Researcher: The target is a BON domain-containing protein with this sequence: MTDTHLQSLALAGVVASGLPNPLPASSARYTVPAVFNRRPEPMEAQAIVTSSVRNAMATAGYPEVTLEIADRRLLIGHTSLEELEQGLAEEIATVVDEISRNVAVEKQRRIDVAQGEAEDRDARAKEVTRAAERISFTPRGRA

The starting design is a 63-residue minibinder: DDDDEEEEIDFFYFQINLVLSMAKRFVRKIRRRNGGEDARKKIRKVFAFFLLMIIDIYRKYFS

Modelled complex:
Amino acid sequence: MTDTHLQSLALAGVVASGLPNPLPASSARYTVPAVFNRRPEPMEAQAIVTSSVRNAMATAGYPEVTLEIADRRLLIGHTSLEELEQGLAEEIATVVDEISRNVAVEKQRRIDVAQGEAEDRDARAKEVTRAAERISFTPRGRA
Amino acid sequence: DDDDEEEEIDFFYFQINLVLSMAKRFVRKIRRRNGGEDARKKIRKVFAFFLLMIIDIYRKYFS
């Protein structure tokens, strides 16, 4: 039995070279670029930037924080390194993990649905074939 | 077009399920950190908020 070898989406770290230099004053907010362990798939990227995720971040205590995707990077806007260290990094990691897991479930559901539709088409085709094979052009009078 | 509409419906259900997944996580966190009635009050507020998010997803899809 072989498990899937799909790599779950996760953040690998902050891209220090992408930080403001010098960093703004301690009370200022800025964008912190992070990098994923791989490029997010379209569904993953779409999910990360939904209003639902932004609203959930607000409920978690981060109403001003924004999330944007740039290729393999997550741009965490209106934050600070201090805020990330104090809890935001853990919250974002948790949200990304939830998204990764939910995308995997949805992909499997799509596979299952497509397989079921293919099986239904095949079963109907077999029914039609059997019906066609039952048709005989037999002249009247044969016993 | 039917293919485009089907993919939009699939993402709609995905968003609902993601919202439910996030809501479950918040409820578990609240139960770990709070006693009975305090937990119940906070869970009702979280439920109301996530319900509004579900309604918003629904409105955007069926608008």

How does it sit?

Modeller: All structures and outcomes here are computed, with none measured experimentally. The binder's first helix lies against a mostly helical site. Its F11 rests on target Q46, F14 on target M43, A47, N102 and V103, L18 on target I99 and N102, M22 on target S52 and A56, and F26 on target A56, T59 and A60. Binder D10 forms salt bridges with target R109 and R110, and binder R25 with target E91 and E98. The binder's second helix adds F49, M53 and K60. Each trial mutates the best binder so far, the template.

Researcher: Will L18->V/V19->A let the binder engage the target more strongly?

Modeller: No, it is predicted to engage far less strongly, with no reliable placement. Binder V19 only grazes target S52, so L18 losing its reach to target I99 and N102 is a plausible cause, though neither mutation is isolated.

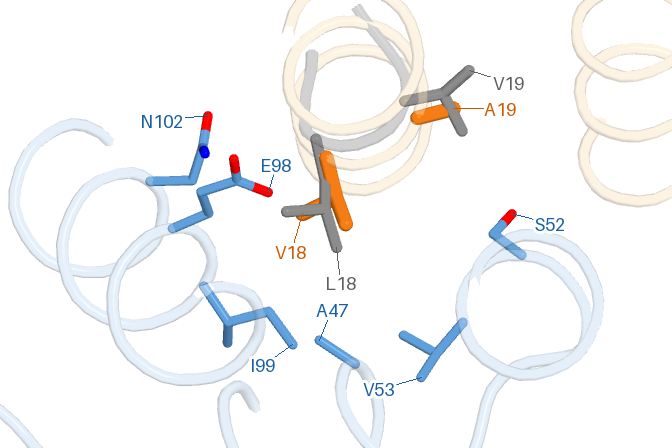
L18->V/V19->A near target S52, I99 and N102, with old side chains gray, new ones orange and target residues blue. The close-ups each come from a single predicted structure, whose polar contacts are dashed; a bond that most other predictions lack is treated as absent in the text.

Researcher: Does E7->Y/R25->K improve binding?

Modeller: No, it is a predicted regression. Binder Y7 gains a hydrogen bond to target Q46, and binder D56 one to target S51. But K25 keeps the salt bridge to target E98 and loses that to E91. Arginine's broader charged group may be what spans both.

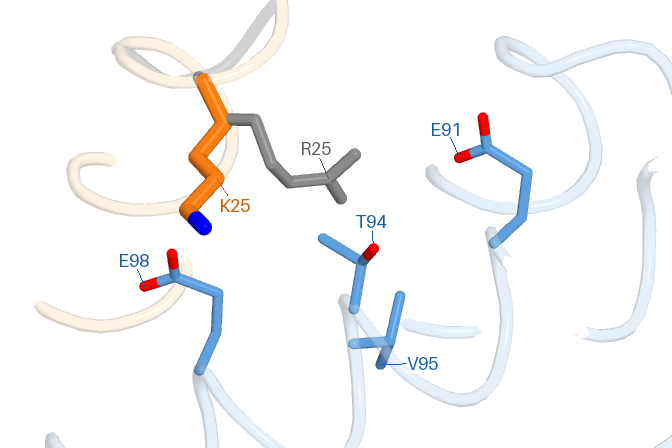
R25->K beside target E91, T94 and E98.

Researcher: Is R25->H/F26->Y/K60->H enhancing, neutral or detrimental for affinity?

Modeller: Strongly detrimental, as modelled, and the binder's position becomes uncertain. Histidine is shorter and mostly neutral, so it probably cannot replace R25's salt bridges or K60's hydrogen bond to target S51. Tyrosine also brings a hydroxyl toward a largely nonpolar patch.

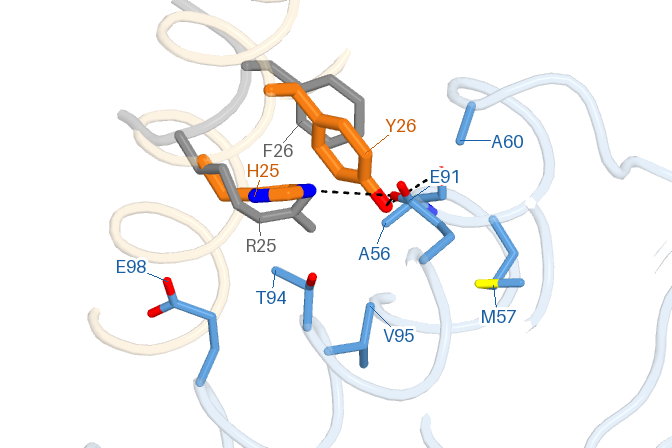
R25->H/F26->Y with target A56, A60, E91 and E98.

Researcher: What affinity change is expected for F11->E/R25->Y?

Modeller: A large predicted decrease, without a dependable complex. Binder F11's ring against target Q46 goes, as does the positive charge facing target E91 and E98. Either loss could matter.

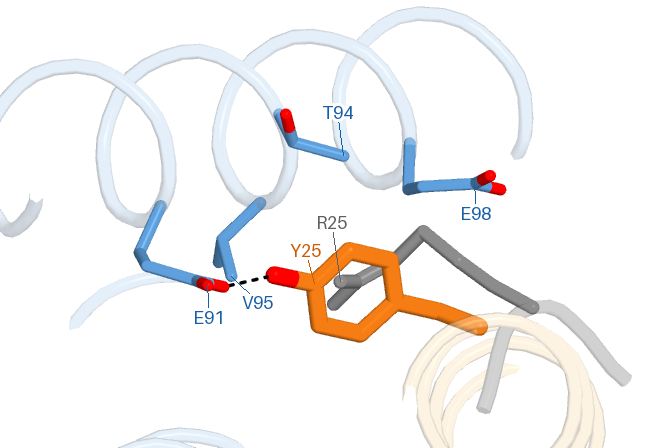
R25->Y beside target E91, T94 and E98.

Researcher: Will I57->Q strengthen engagement?

Modeller: No, computed binding is far weaker, and no convincing arrangement emerges. I57, on the binder's second helix, only brushes target S52, so contacts do not explain this. It may help hold the binder's helices together.

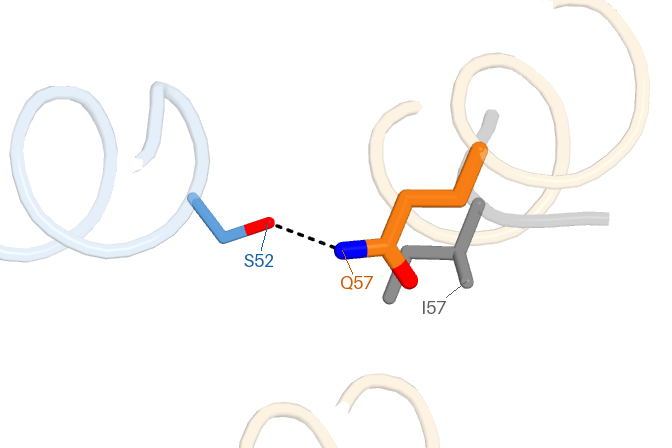
I57->Q near target S52.

Researcher: Is F14->Y/F26->Y an improvement?

Modeller: No, a large predicted regression, with no settled pose. Both binder rings lie on mostly nonpolar surfaces, around target M43 and V103 for F14 and target A56 and A60 for F26. Burying an unpaired hydroxyl could be costly at either.

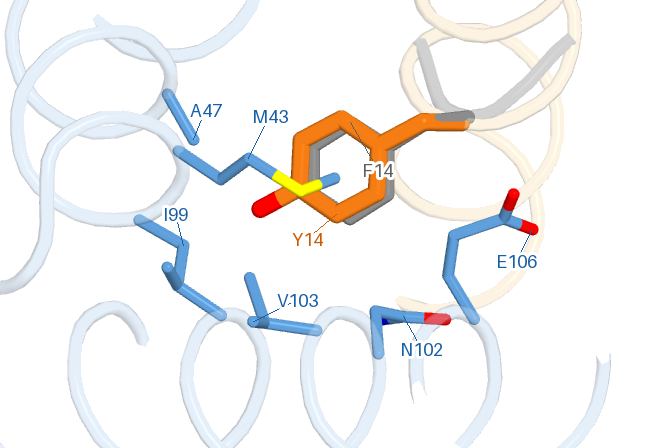
F14->Y among target M43, A47, N102 and V103.

Researcher: How would you classify K29->A/F49->H?

Modeller: Very detrimental to predicted affinity, leaving the docking unresolved. Binder K29 scarcely reaches target E91, while F49 lies against target N55 and T59. A polar ring may suit that spot poorly, or the lost charge may matter.

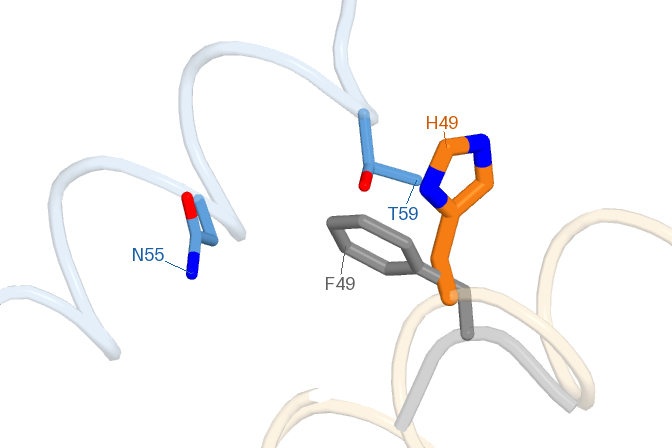
F49->H beside target N55 and T59.

Researcher: What should M22->Q/R25->E do to affinity?

Modeller: A steep decrease is expected, and the binder has no trustworthy placement. Glutamate at binder position 25 would probably repel target E91 and E98, while glutamine puts a polar amide where M22 meets target S52 and A56.

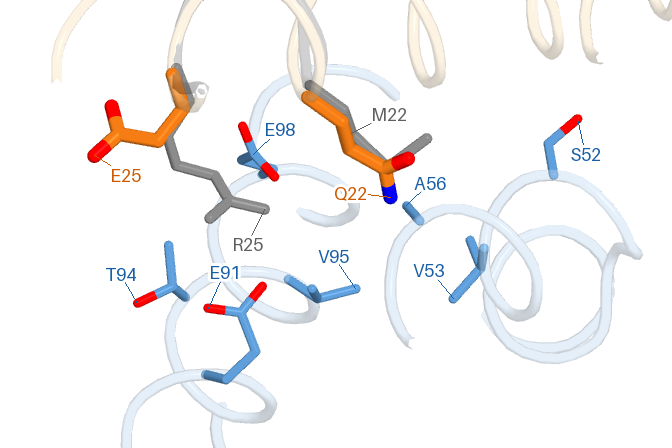
M22->Q/R25->E laid onto the template's pose, near target S52, A56, E91 and E98.

Researcher: Will E6->L/L18->F make the binder hold more strongly?

Modeller: No, far less strongly in the prediction, with no clear binding mode. Binder E6 has no lasting target contact, so I suspect the ring at position 18 crowds target I99 and N102. Both smaller and larger replacements for L18 fare badly, though each has a companion mutation.

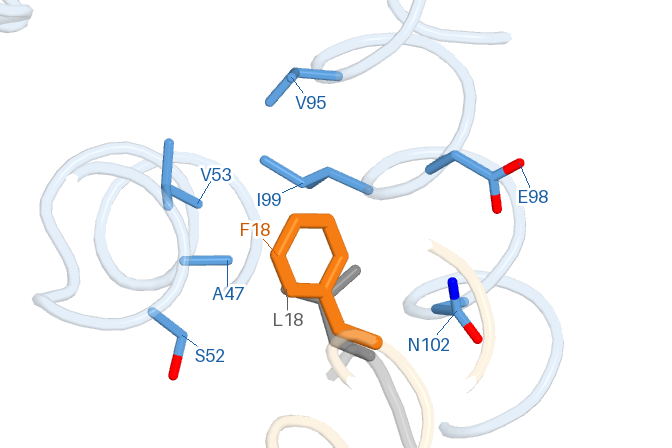
L18->F near target I99 and N102.

Researcher: Does Q15->L represent an improvement?

Modeller: Yes, a predicted improvement, and it becomes the template. Binder Q15 hardly meets target S52, whereas leucine settles against target T50, in a loop. This probably extends the first helix's nonpolar face.

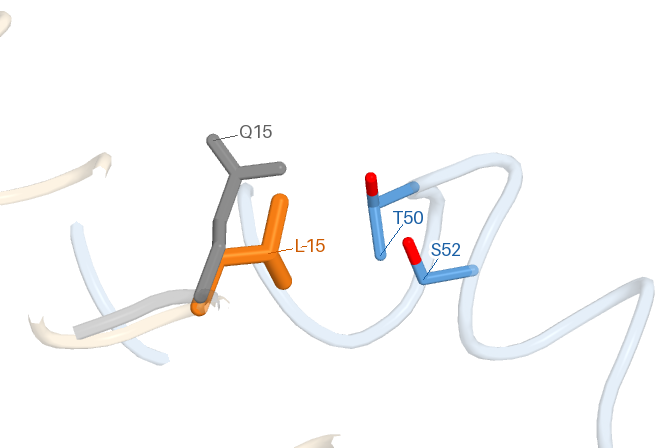
Q15->L beside target T50 and S52.

Researcher: Is F11->N/F14->M enhancing, neutral or detrimental?

Modeller: Detrimental, as computed. Binder N11 hydrogen-bonds to target Q46 but gives up target M43, which F11 touches in this template, and M14 loses target N102. Elsewhere, binder S21 gains a hydrogen bond to target N102, and binder D10 loses its bridge to target R109. The rings seem to cover this surface better.

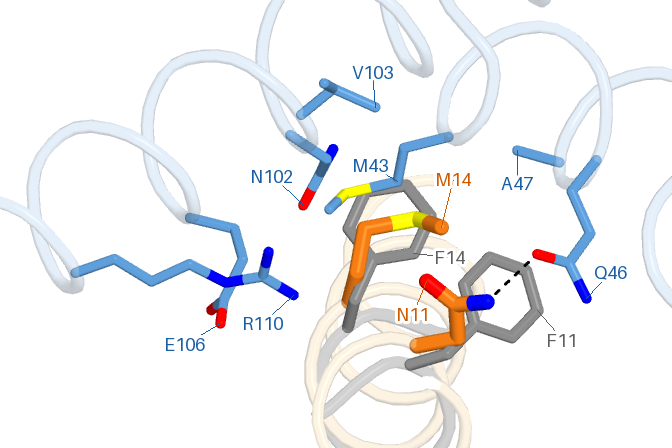
F11->N/F14->M with target M43, Q46, A47 and V103.

Researcher: What is the expected change for V19->R?

Modeller: A large drop in predicted affinity, with no credible pose. Binder V19 merely skims target S52, so lost contact explains little. A long, charged side chain may not fit there.

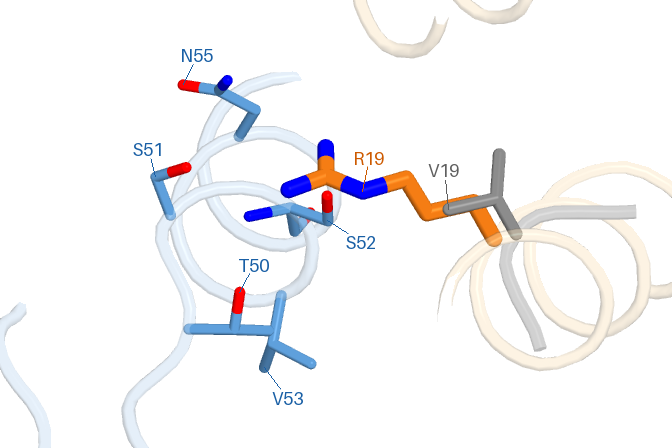
V19->R laid onto the template's pose, near target S51, S52 and V53.

Researcher: Will R25->N/F26->L give stronger engagement?

Modeller: No, it is modelled as weaker. Binder N25 hydrogen-bonds to target E98 in place of the salt bridges, and L26 keeps target T59 and A60 but loses A56. Binder F49 also leaves target N55. New contacts from binder M22, K29 and F50, to target V53, E91 and T59 respectively, apparently do not compensate.

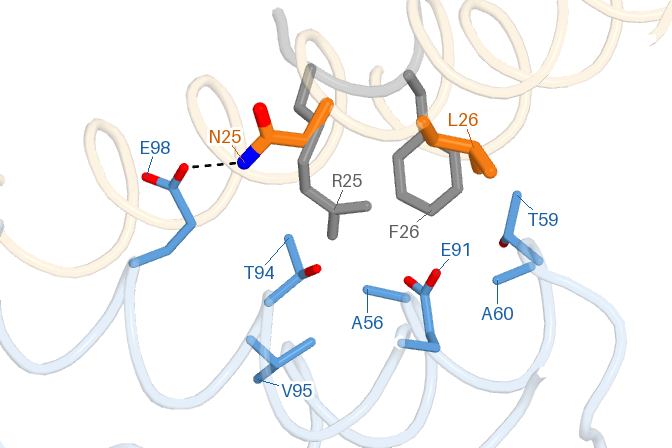
R25->N/F26->L with target A56, T59, E91 and E98.

Researcher: Does D10->S/Y13->R/S21->T improve binding?

Modeller: Yes, predicted binding improves, and all three enter the template. Binder S10 gives up the bridges to target R109 and R110, but replaces a like-charge encounter with target E106 by a hydrogen bond. Where Y13 has no stable contact, R13 bridges to target E106, despite lying against positive target R109. Binder T21 rests on target E98 and hydrogen-bonds to N102, both marginal contacts for the template's S21. Binder L15 and L18 slip off target T50 and N102 respectively. Better charge matching around target E106 may be the gain, but no mutation is isolated.

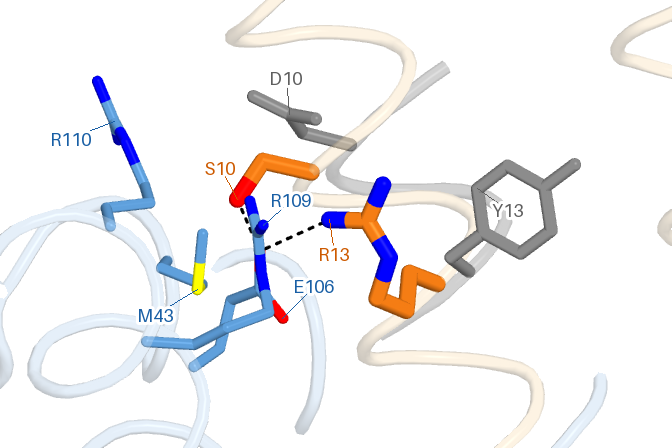
D10->S/Y13->R near target E106, R109 and R110.

Researcher: How do you classify E8->K/S63->P?

Modeller: Enhancing, by prediction, so both are carried forward. Neither binder position, in the first helix or at the chain's end, steadily touches the target before or after. The contacts offer no explanation.

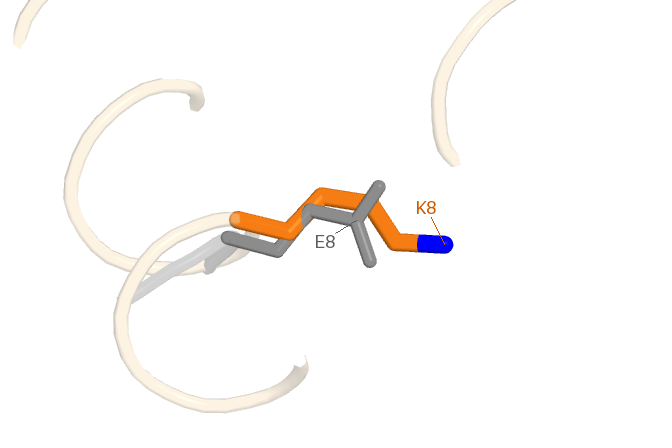
E8->K, with no target residue close enough to draw.

Researcher: What affinity change do you expect from K29->R/F49->I?

Modeller: A computed increase, making this the template. Binder R29 forms a salt bridge with target E91 that K29 lacks in the preceding template. I49 only grazes target T59, where F49 lies on both N55 and T59. The bridge plausibly outweighs the reduced packing, though isoleucine could help in its own way.

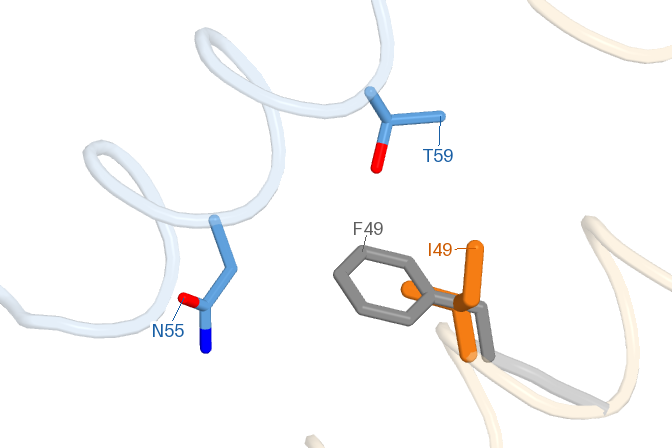
F49->I beside target N55 and T59.

Researcher: Will E7->D/R29->I let it engage more strongly?

Modeller: No, predicted engagement is much weaker. Binder position 7 remains marginal to target R110, while I29 loses the bridge to target E91. Binder L18 regains target N102, and binder F11 loses target T50. This supports a role for the bridge without proving it.

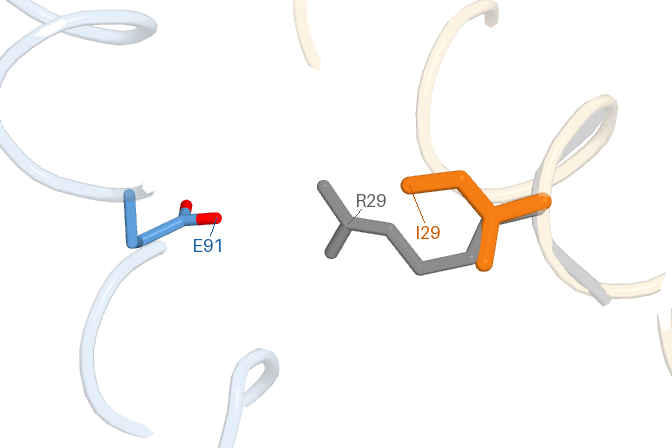
R29->I near target E91.

Researcher: Which design is best overall?

Modeller: The one carrying E8->K/D10->S/Y13->R/Q15->L/S21->T/K29->R/F49->I/S63->P, which has a confidently modelled interface and is predicted to bind far better than the start: DDDDEEEKISFFRFLINLVLTMAKRFVRRIRRRNGGEDARKKIRKVFAIFLLMIIDIYRKYFP

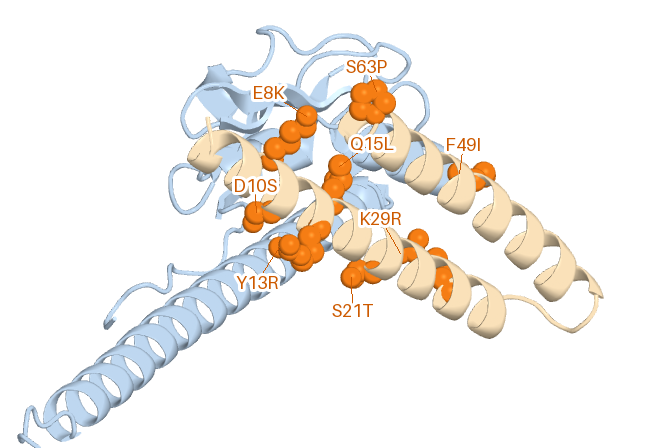
The final complex, with the target pale blue, the binder pale orange and side chains that differ from the start as orange spheres.

Researcher: What does this target want from a binder?

Modeller: The predictions favor a helix with a nonpolar face: phenylalanines at binder positions 11, 14 and 26, leucines at 15 and 18, and methionine at 22, supported by M53 on the second helix. Around that face, they favor arginines opposite the target's glutamates, with binder R13 at target E106, R25 at target E91 and E98, and R29 at target E91. Small hydroxyl side chains at binder positions 10 and 21 supply hydrogen bonds to target E106 and N102.

They disfavor arginine at binder position 19 and glutamine at 57. With less certainty, because those mutations come in combinations, they also disfavor replacing binder R25 or R29, resizing L18, and making the nonpolar face more polar.